The target surface we are looking at is mostly helical, with exposed hydrophobic side chains bordered by polar and charged ones. It belongs to MobC, a plasmid mobilization relaxosome protein from Myroides, and our starting design covers it with a four-helix minibinder of 68 residues.

Target sequence: MKKNNQLLIRISDTQKEDWKQEADKNGMTLTEYITHKVEGNLGKSERRDILKFIEISTNTDSKVENNINQIAKWVNTHQQITVEKMDEYLLELEKYQRLIKERNTIFRKIILLLSEI

Starting binder: SVDDEALGDPRFVRIILSLANPRVQERFIRRLRREARRSGFSDEETEKLAAFVEEMIDPHIEAVLRAQ

The predicted pose of the binder on its target:
């Protein structure tokens, strides 16, 4: 995300040091800390990314599951697996693995964000 | 199905282990809803987020317990 703007505020030395220490404790920059306090733990950029992923994941889960079930049905009916069916299955498995990885990444992000601030 | 790199993060592991307690899990989900709404999530969006997180908790608890 591009950061094209500056915000200048006046705060006491004590406030600046307190905020910096809290930001460091939470593993974030001072800018990130202030942004999270103003926008909440799940900031606006986090919200958009999370909702977009949940929508994509929901649609993709159904399609991948259906495709895997159709391949299994074909194999059960024909009592064999062709190179073409194996390739289709491997492609669906790759999509599933990517989906699982993305779900775990988003989950970890949510867990850590709620516990740090 | 659980990210092995996440299991190496002590902060993540500690939080996941605490969620094995049903009272802690309930309070965490309540806080999740509150923070989502504070951040601009609609009611529908908040419930989708809560459902996603609730679905993911048990598999992660199991993975953490096996690794410990």
């Amino acid at each position: 995300m591009k950061k094209n703007n500056q915000l200048l505020i006046r705060i006491s030395d004590t406030q600046k040091e307190d905020w910096k220490q809290e930001a460091d404790k939470n593993g974030m920059t001072l800018t990130e800390y202030i942004t999270h306090k103003v926008e909440g733990n799940l900031g606006k950029s986090e919200r958009r990314d999370i909702l977009k992923f949940i929508e994509i994941s929901t649609n993709t889960d159904s399609k991948v599951e259906n495709n895997i079930n159709q391949i299994a049905k074909w194999v059960n009916t024909h009592q064999q697996i062709t190179v073409e069916k194996m390739d289709e299955y491997l492609l669906e498995l790759e999509k599933y693995q990517r989906l699982i990885k993305e779900r775990n990444t988003i989950f970890r992000k949510i867990i850590l964000l709620l516990s740090e601030i | 199905s659980v990210d092995d790199e996440a299991l190496g993060d002590p902060r993540f592991v500690r939080i996941i282990l605490s969620l094995a307690n049903p009272r802690v899990q309930e309070r965490f989900i309540r806080r999740l809803r509150r923070e989502a709404r504070r951040s601009g999530f609609s009611d529908e969006e908040t419930e989708k987020l809560a459902a996603f997180v609730e679905e993911m908790i048990d598999p992660h608890i199991e993975a953490v317990l096996r690794a410990q």

All the structures and binding outcomes here come from computation, and no experiment backs them. Each variant is built on the best design so far and compared with it. Mutations are always in the binder, while three-letter names such as Phe107 mean target residues unless marked as the binder's.

## Variant 1

We begin with aspartate 3 to tyrosine, arginine 31 to lysine and phenylalanine 52 to leucine. The aspartate grazes Asn104, the arginine hydrogen-bonds to the backbone of Leu114 and Ile117, and the phenylalanine, in helix 4, lies against Phe53, Ile54, Arg103, Ile106, Phe107 and Ile110.

This variant is predicted to bind better and becomes the best design so far. The leucine rests on Phe53, Ile54 and Ser57, the lysine keeps the Leu114 bond and leans on Ile117, and the tyrosine still only grazes Asn104. The binder's Val2 now reaches Ile100 and Lys101. Smaller side chains may let the binder settle differently, though we cannot credit one mutation.

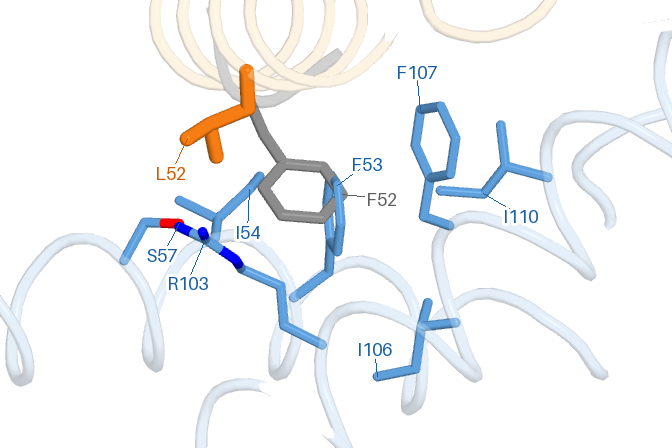
Phenylalanine 52 to leucine near Phe53, Ile54 and Ser57, with the old side chain gray, the new one orange and target residues blue. These views use one predicted model apiece and draw its polar contacts as dashes; the discussion ignores those that don't recur across predictions.

## Variant 2

Here we have glutamate 35 to histidine and lysine 48 to asparagine. The glutamate, in helix 3, touches Asn41, Leu42 and Leu114, and the lysine touches Ile54.

Predicted binding is about the same, so neither is kept. The histidine meets Leu114 and Ile117, while the asparagine has no lasting contact, suggesting that the lysine contributes little.

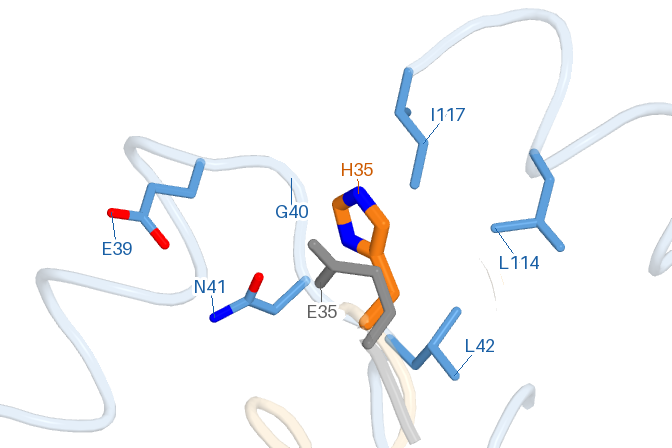
Glutamate 35 to histidine beside Leu42, Leu114 and Ile117.

## Variant 3

Now glutamate 35 to valine comes with methionine 56 to glutamine. The glutamate lies by Asn41, Leu42 and Leu114, and the methionine, in helix 4, covers Phe53, Arg103 and Phe107.

The pair is predicted to strengthen binding, and both mutations carry forward. Valine fits among Leu42, Leu114 and Ile117, a greasy pocket that probably suits it better than a charge. Glutamine stays against Phe107 and adds a hydrogen bond to Arg103. Either could explain the gain.

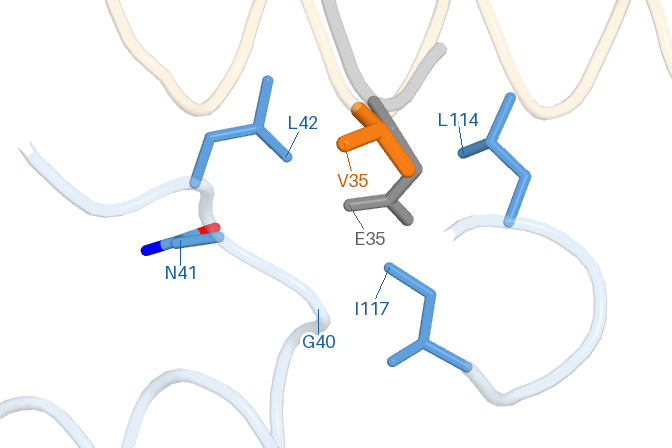
Glutamate 35 to valine among Leu42, Leu114 and Ile117.

## Variant 4

The mutations are leucine 19 to glutamine, leucine 52 to glutamine and glutamine 56 to aspartate. Position 19 brushes Ile111, position 52 touches Phe53, Ile54 and Ser57, and position 56 bonds to Arg103.

The prediction hardly moves, and the variant is set aside. Position 19 loses touch, but glutamine at 52 hydrogen-bonds to Ser57 and the aspartate forms a salt bridge with Arg103. Both sites apparently accept polar groups that find partners.

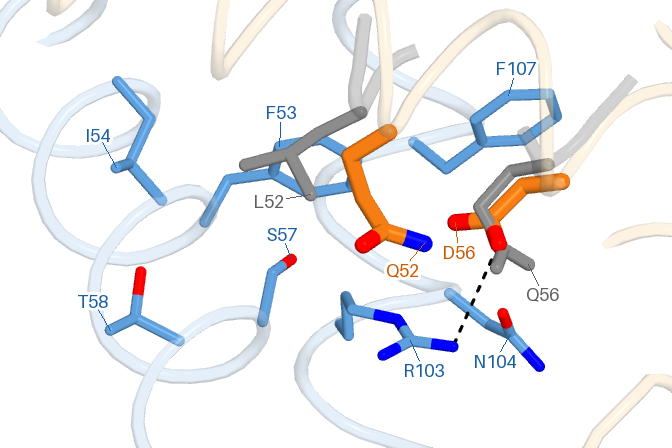
Leucine 52 to glutamine and glutamine 56 to aspartate near Phe53, Ser57, Arg103 and Phe107.

## Variant 5

Take phenylalanine 28 to leucine, leucine 32 to alanine and glutamate 44 to alanine. In helix 3, the phenylalanine covers Ile111 and Leu114, and the leucine meets Leu114. The glutamate has no stable contact.

Modelled binding stays level, and nothing is adopted. Both smaller helix 3 residues still reach Leu114, so hydrophobic character may matter more here than bulk.

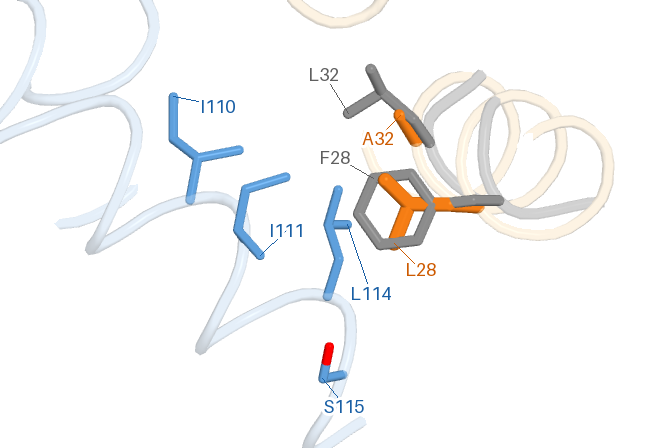
Phenylalanine 28 to leucine and leucine 32 to alanine beside Ile111 and Leu114.

## Variant 6

Consider phenylalanine 12 to valine with leucine 32 to glutamine. The ring, in helix 2, sits against Phe107, Arg108 and Ile111, and the leucine against Leu114.

This is a far poorer predicted binder, and we drop it. It cannot be placed reliably on the target, so its contacts are unknown. Shrinking one hydrophobic side chain and making another polar plausibly undermines the interface or the binder's fold.

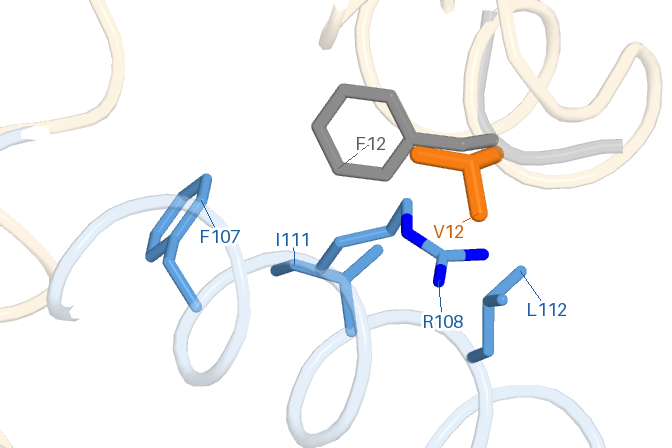
Phenylalanine 12 to valine, laid onto the earlier design's pose, near Phe107, Arg108 and Ile111.

## Variant 7

We try alanine 6 to tryptophan, phenylalanine 12 to leucine and lysine 31 to phenylalanine. The alanine skims Arg108, the ring at 12 touches Phe107, Arg108 and Ile111, and the lysine bonds to the backbone of Leu114 and Ile117.

The variant is predicted to bind worse and is discarded. Tryptophan lies on Arg108, but leucine at 12 misses Phe107 and Ile111, and phenylalanine at 31 touches Leu114 and Ile117 without hydrogen bonding. Those losses may outweigh the added bulk.

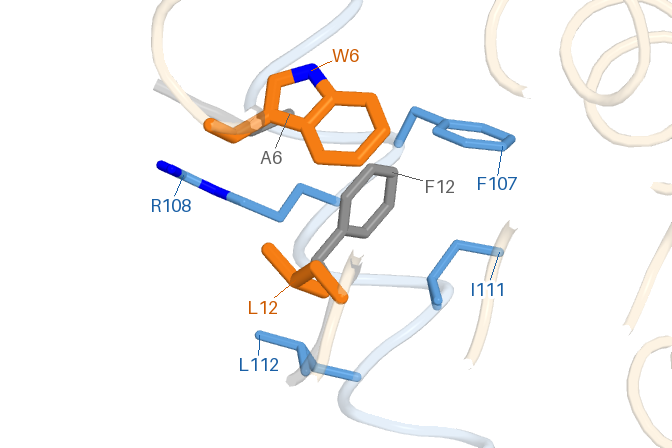
Phenylalanine 12 to leucine and alanine 6 to tryptophan around Phe107, Arg108 and Leu112.

## Variant 8

This one pairs isoleucine 16 to arginine with phenylalanine 28 to glutamate. The isoleucine contacts Phe107, and the phenylalanine contacts Ile111 and Leu114.

Predicted binding weakens sharply, and both are rejected. No dependable bound structure emerges. A likely reason is the cost of stripping water from charged groups to press them against hydrophobic surface.

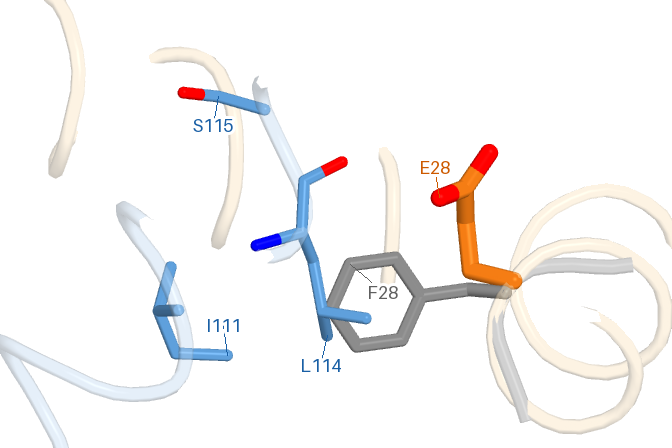
Phenylalanine 28 to glutamate by Ile111, Leu114 and Ser115.

## Variant 9

Here are phenylalanine 12 to methionine, phenylalanine 41 to leucine and glutamine 56 to glutamate. The ring at 12 meets Phe107, Arg108 and Ile111, the one at 41 reaches from a loop to Arg47, Ile50 and Leu51, and the glutamine bonds to Arg103.

Together they are predicted to weaken binding, so we move on without them. Glutamate makes a salt bridge with Arg103, but methionine misses Phe107 and leucine retains only Arg47. The missing rings are the likelier cause, since an acid at 56 was tolerated earlier.

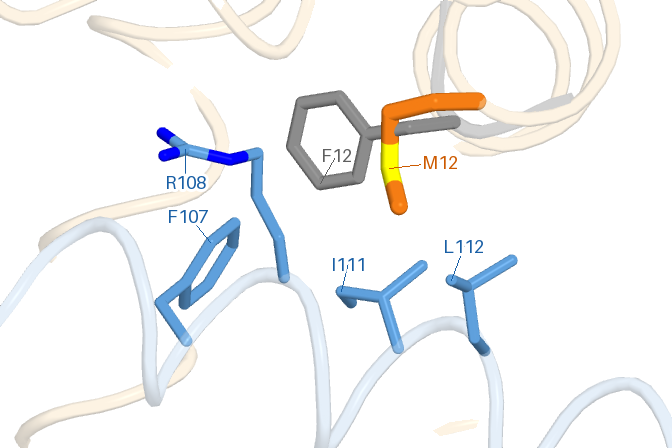
Phenylalanine 12 to methionine near Phe107, Arg108, Ile111 and Leu112.

## Variant 10

Now come valine 2 to alanine, phenylalanine 41 to asparagine and glutamate 45 to asparagine. The valine touches Gln97, Ile100 and Lys101, the phenylalanine covers Arg47, Ile50 and Leu51, and the glutamate brushes Leu51 and Ile54.

The result is a poorer predicted binder, which is not kept. Alanine holds only a backbone hydrogen bond to Asn104, and position 41 scarcely reaches its former partners. The new contact from position 45 to Ile54 probably cannot replace that hydrophobic packing.

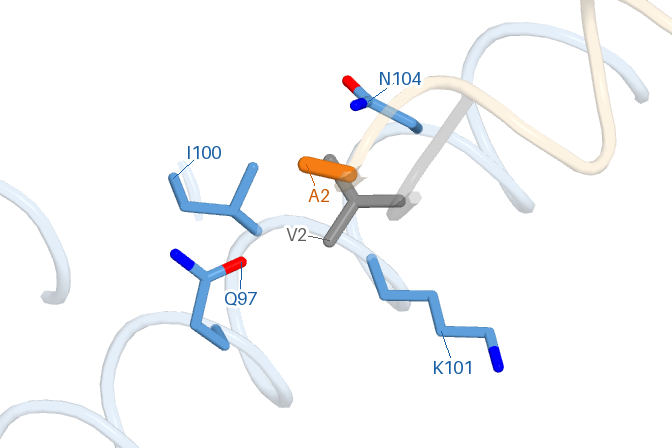
Valine 2 to alanine near Gln97, Ile100, Lys101 and Asn104.

## Variant 11

Leucine 19 to valine joins glutamate 45 to aspartate. The leucine lightly touches Ile111, and the glutamate does likewise with Leu51 and Ile54.

Computed binding is essentially unchanged, and the best design so far stands. Valine loses contact and aspartate just skims Ile54, as we might expect of peripheral positions.

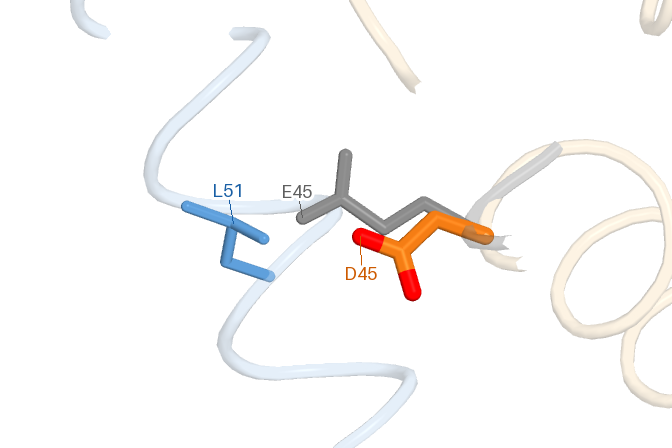
Glutamate 45 to aspartate near Leu51.

## Variant 12

We turn to leucine 49 to lysine and glutamine 56 to methionine. The leucine, in helix 4, nestles against Ile50, Phe53 and Ile54, while the glutamine touches Phe107 and bonds to Arg103.

This variant is predicted to bind much worse and is abandoned. Lysine keeps only Ile54, and methionine gives up the hydrogen bond. Because methionine served in earlier designs, suspicion falls mainly on the charge placed in a hydrophobic patch.

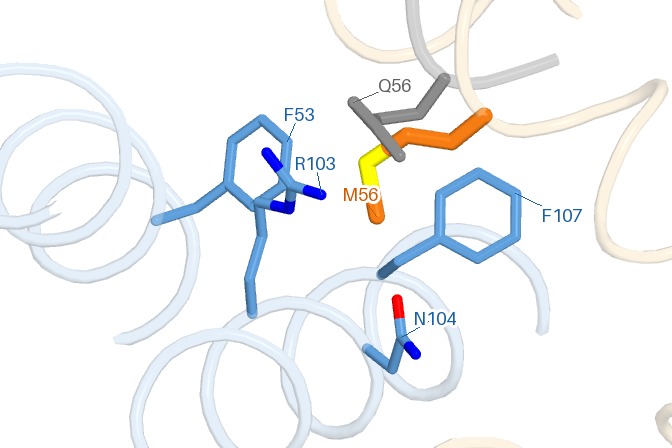
Glutamine 56 to methionine near Phe53, Arg103 and Phe107.

## Variant 13

This set is phenylalanine 12 to leucine, leucine 19 to glutamine and leucine 49 to isoleucine. The ring contacts Phe107, Arg108 and Ile111, position 19 grazes Ile111, and position 49 meets Ile50, Phe53 and Ile54.

It is predicted to bind worse, and none is retained. Position 12 again loses Phe107, position 19 loses touch, and isoleucine misses Phe53. The binder's Asp9 also loses its salt bridge to Arg108. The repeated pattern suggests that position 12 needs its ring, although it never changes alone.

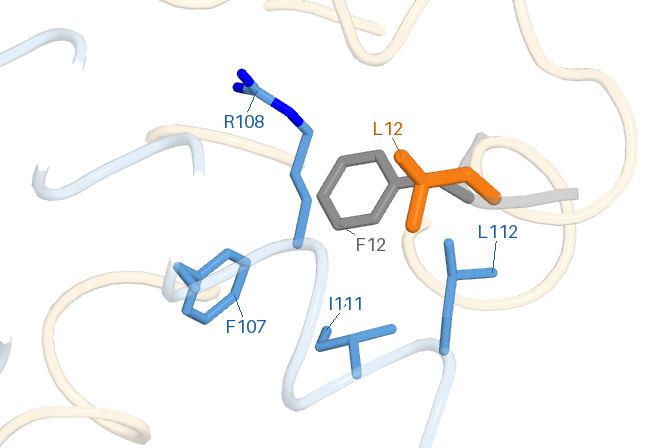
Phenylalanine 12 to leucine beside Phe107, Arg108, Ile111 and Leu112.

## Variant 14

Take tyrosine 3 to isoleucine, serine 39 to alanine and glutamine 56 to proline. The tyrosine now rests on Asn104, the serine hydrogen-bonds to the Leu42 backbone, and the glutamine engages Arg103 and Phe107.

These mutations are predicted to weaken binding and are left behind. Isoleucine and proline make no sustained contact, and alanine touches Leu42 without the bond. Proline may also distort helix 4.

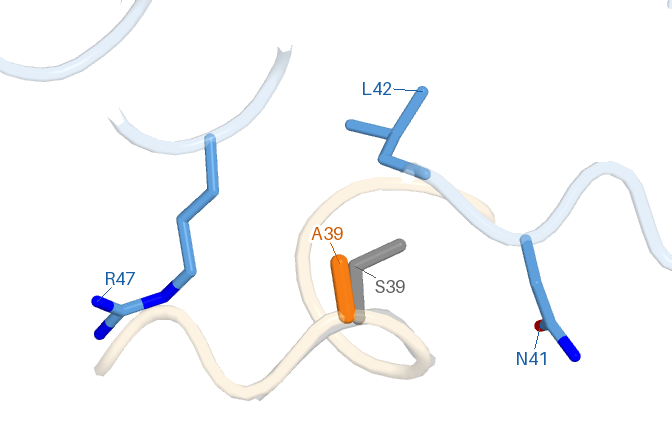
Serine 39 to alanine near Asn41, Leu42 and Arg47.

## Variant 15

The mutations are glutamate 5 to methionine, phenylalanine 28 to leucine and arginine 38 to leucine. The glutamate bonds to Thr105 and pairs with Arg108, the phenylalanine covers Ile111 and Leu114, and the arginine touches Asn41.

Predicted binding is comparable, so the design stays as it is. Leucine at 28 keeps both partners, while positions 5 and 38 make only glancing contact. Their former interactions seem dispensable, perhaps because water competes for them.

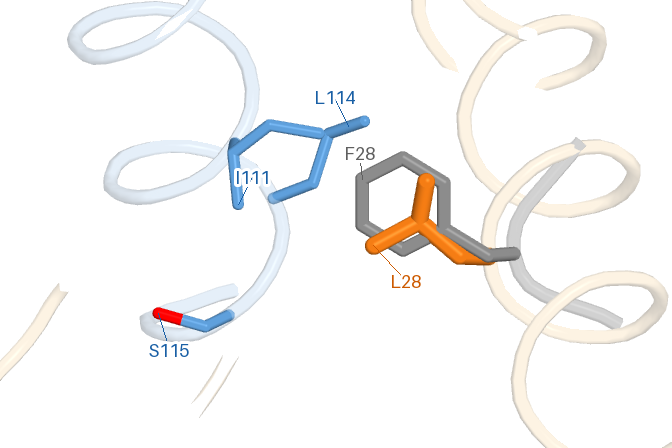
Phenylalanine 28 to leucine by Ile111, Leu114 and Ser115.

## Variant 16

Glutamate 5 to arginine reverses the charge facing Thr105 and Arg108, and phenylalanine 28 to leucine changes the residue on Ile111 and Leu114.

We see no real difference in predicted binding and keep neither. The arginine hardly touches the target, and leucine again holds both partners. The salt bridge from position 5 appears optional.

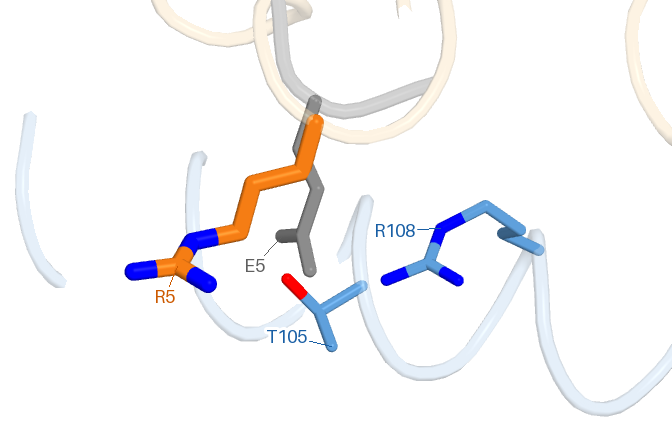
Glutamate 5 to arginine near Thr105 and Arg108.

## Variant 17

Here we have isoleucine 15 to threonine, lysine 31 to arginine and lysine 48 to alanine. The isoleucine touches Ile111 and Ser115, position 31 bonds to the backbone of Leu114 and Ile117, and position 48 touches Ile54.

The variant is a similar predicted binder and is not adopted. Threonine keeps Ile111, arginine keeps the Leu114 bond, and alanine loses contact. Preserving those two interactions may be enough.

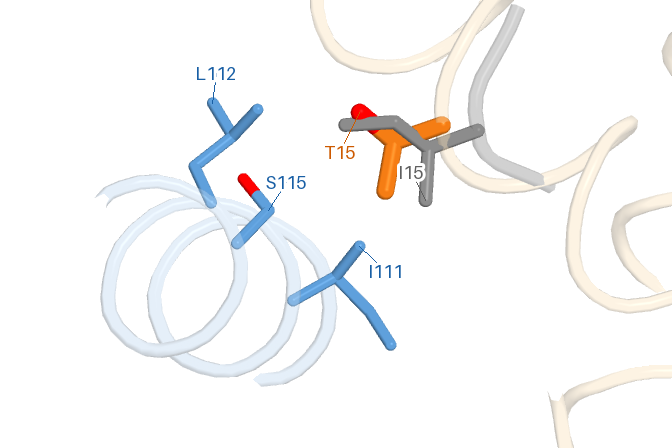
Isoleucine 15 to threonine near Ile111, Leu112 and Ser115.

## What this surface asks for

The best design overall is variant 3, predicted to bind far better than the start. It carries aspartate 3 to tyrosine, arginine 31 to lysine, glutamate 35 to valine, phenylalanine 52 to leucine and methionine 56 to glutamine.

Final binder: SVYDEALGDPRFVRIILSLANPRVQERFIRKLRRVARRSGFSDEETEKLAALVEEQIDPHIEAVLRAQ

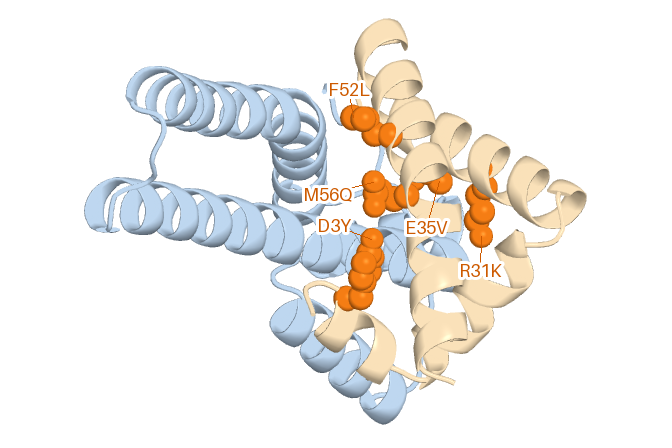
The whole final complex, with the target pale blue, the binder pale orange and the side chains that differ from the start as orange spheres.

Since mutations always come in groups, the lessons for single positions are inferences. The predictions favor covering two hydrophobic patches. Over Phe107, Ile111 and Leu114, they favor phenylalanine at binder position 12 and nonpolar side chains at 16, 28 and 32, with valine at 35 alongside. Over Ile50, Leu51, Phe53 and Ile54, they favor phenylalanine at 41 and leucine at 49, with leucine or glutamine nearby at 52.

Around those patches, they favor valine at 2, lysine or arginine at 31 to bond with the target's backbone, and a polar partner for Arg103 at 56. Positions 5, 19, 38, 44 and 48 look permissive. What the predictions discourage is removing the rings at 12 and 41, putting proline in helix 4 and, above all, placing charged or polar groups at the hydrophobic positions 16, 28, 32 and 49.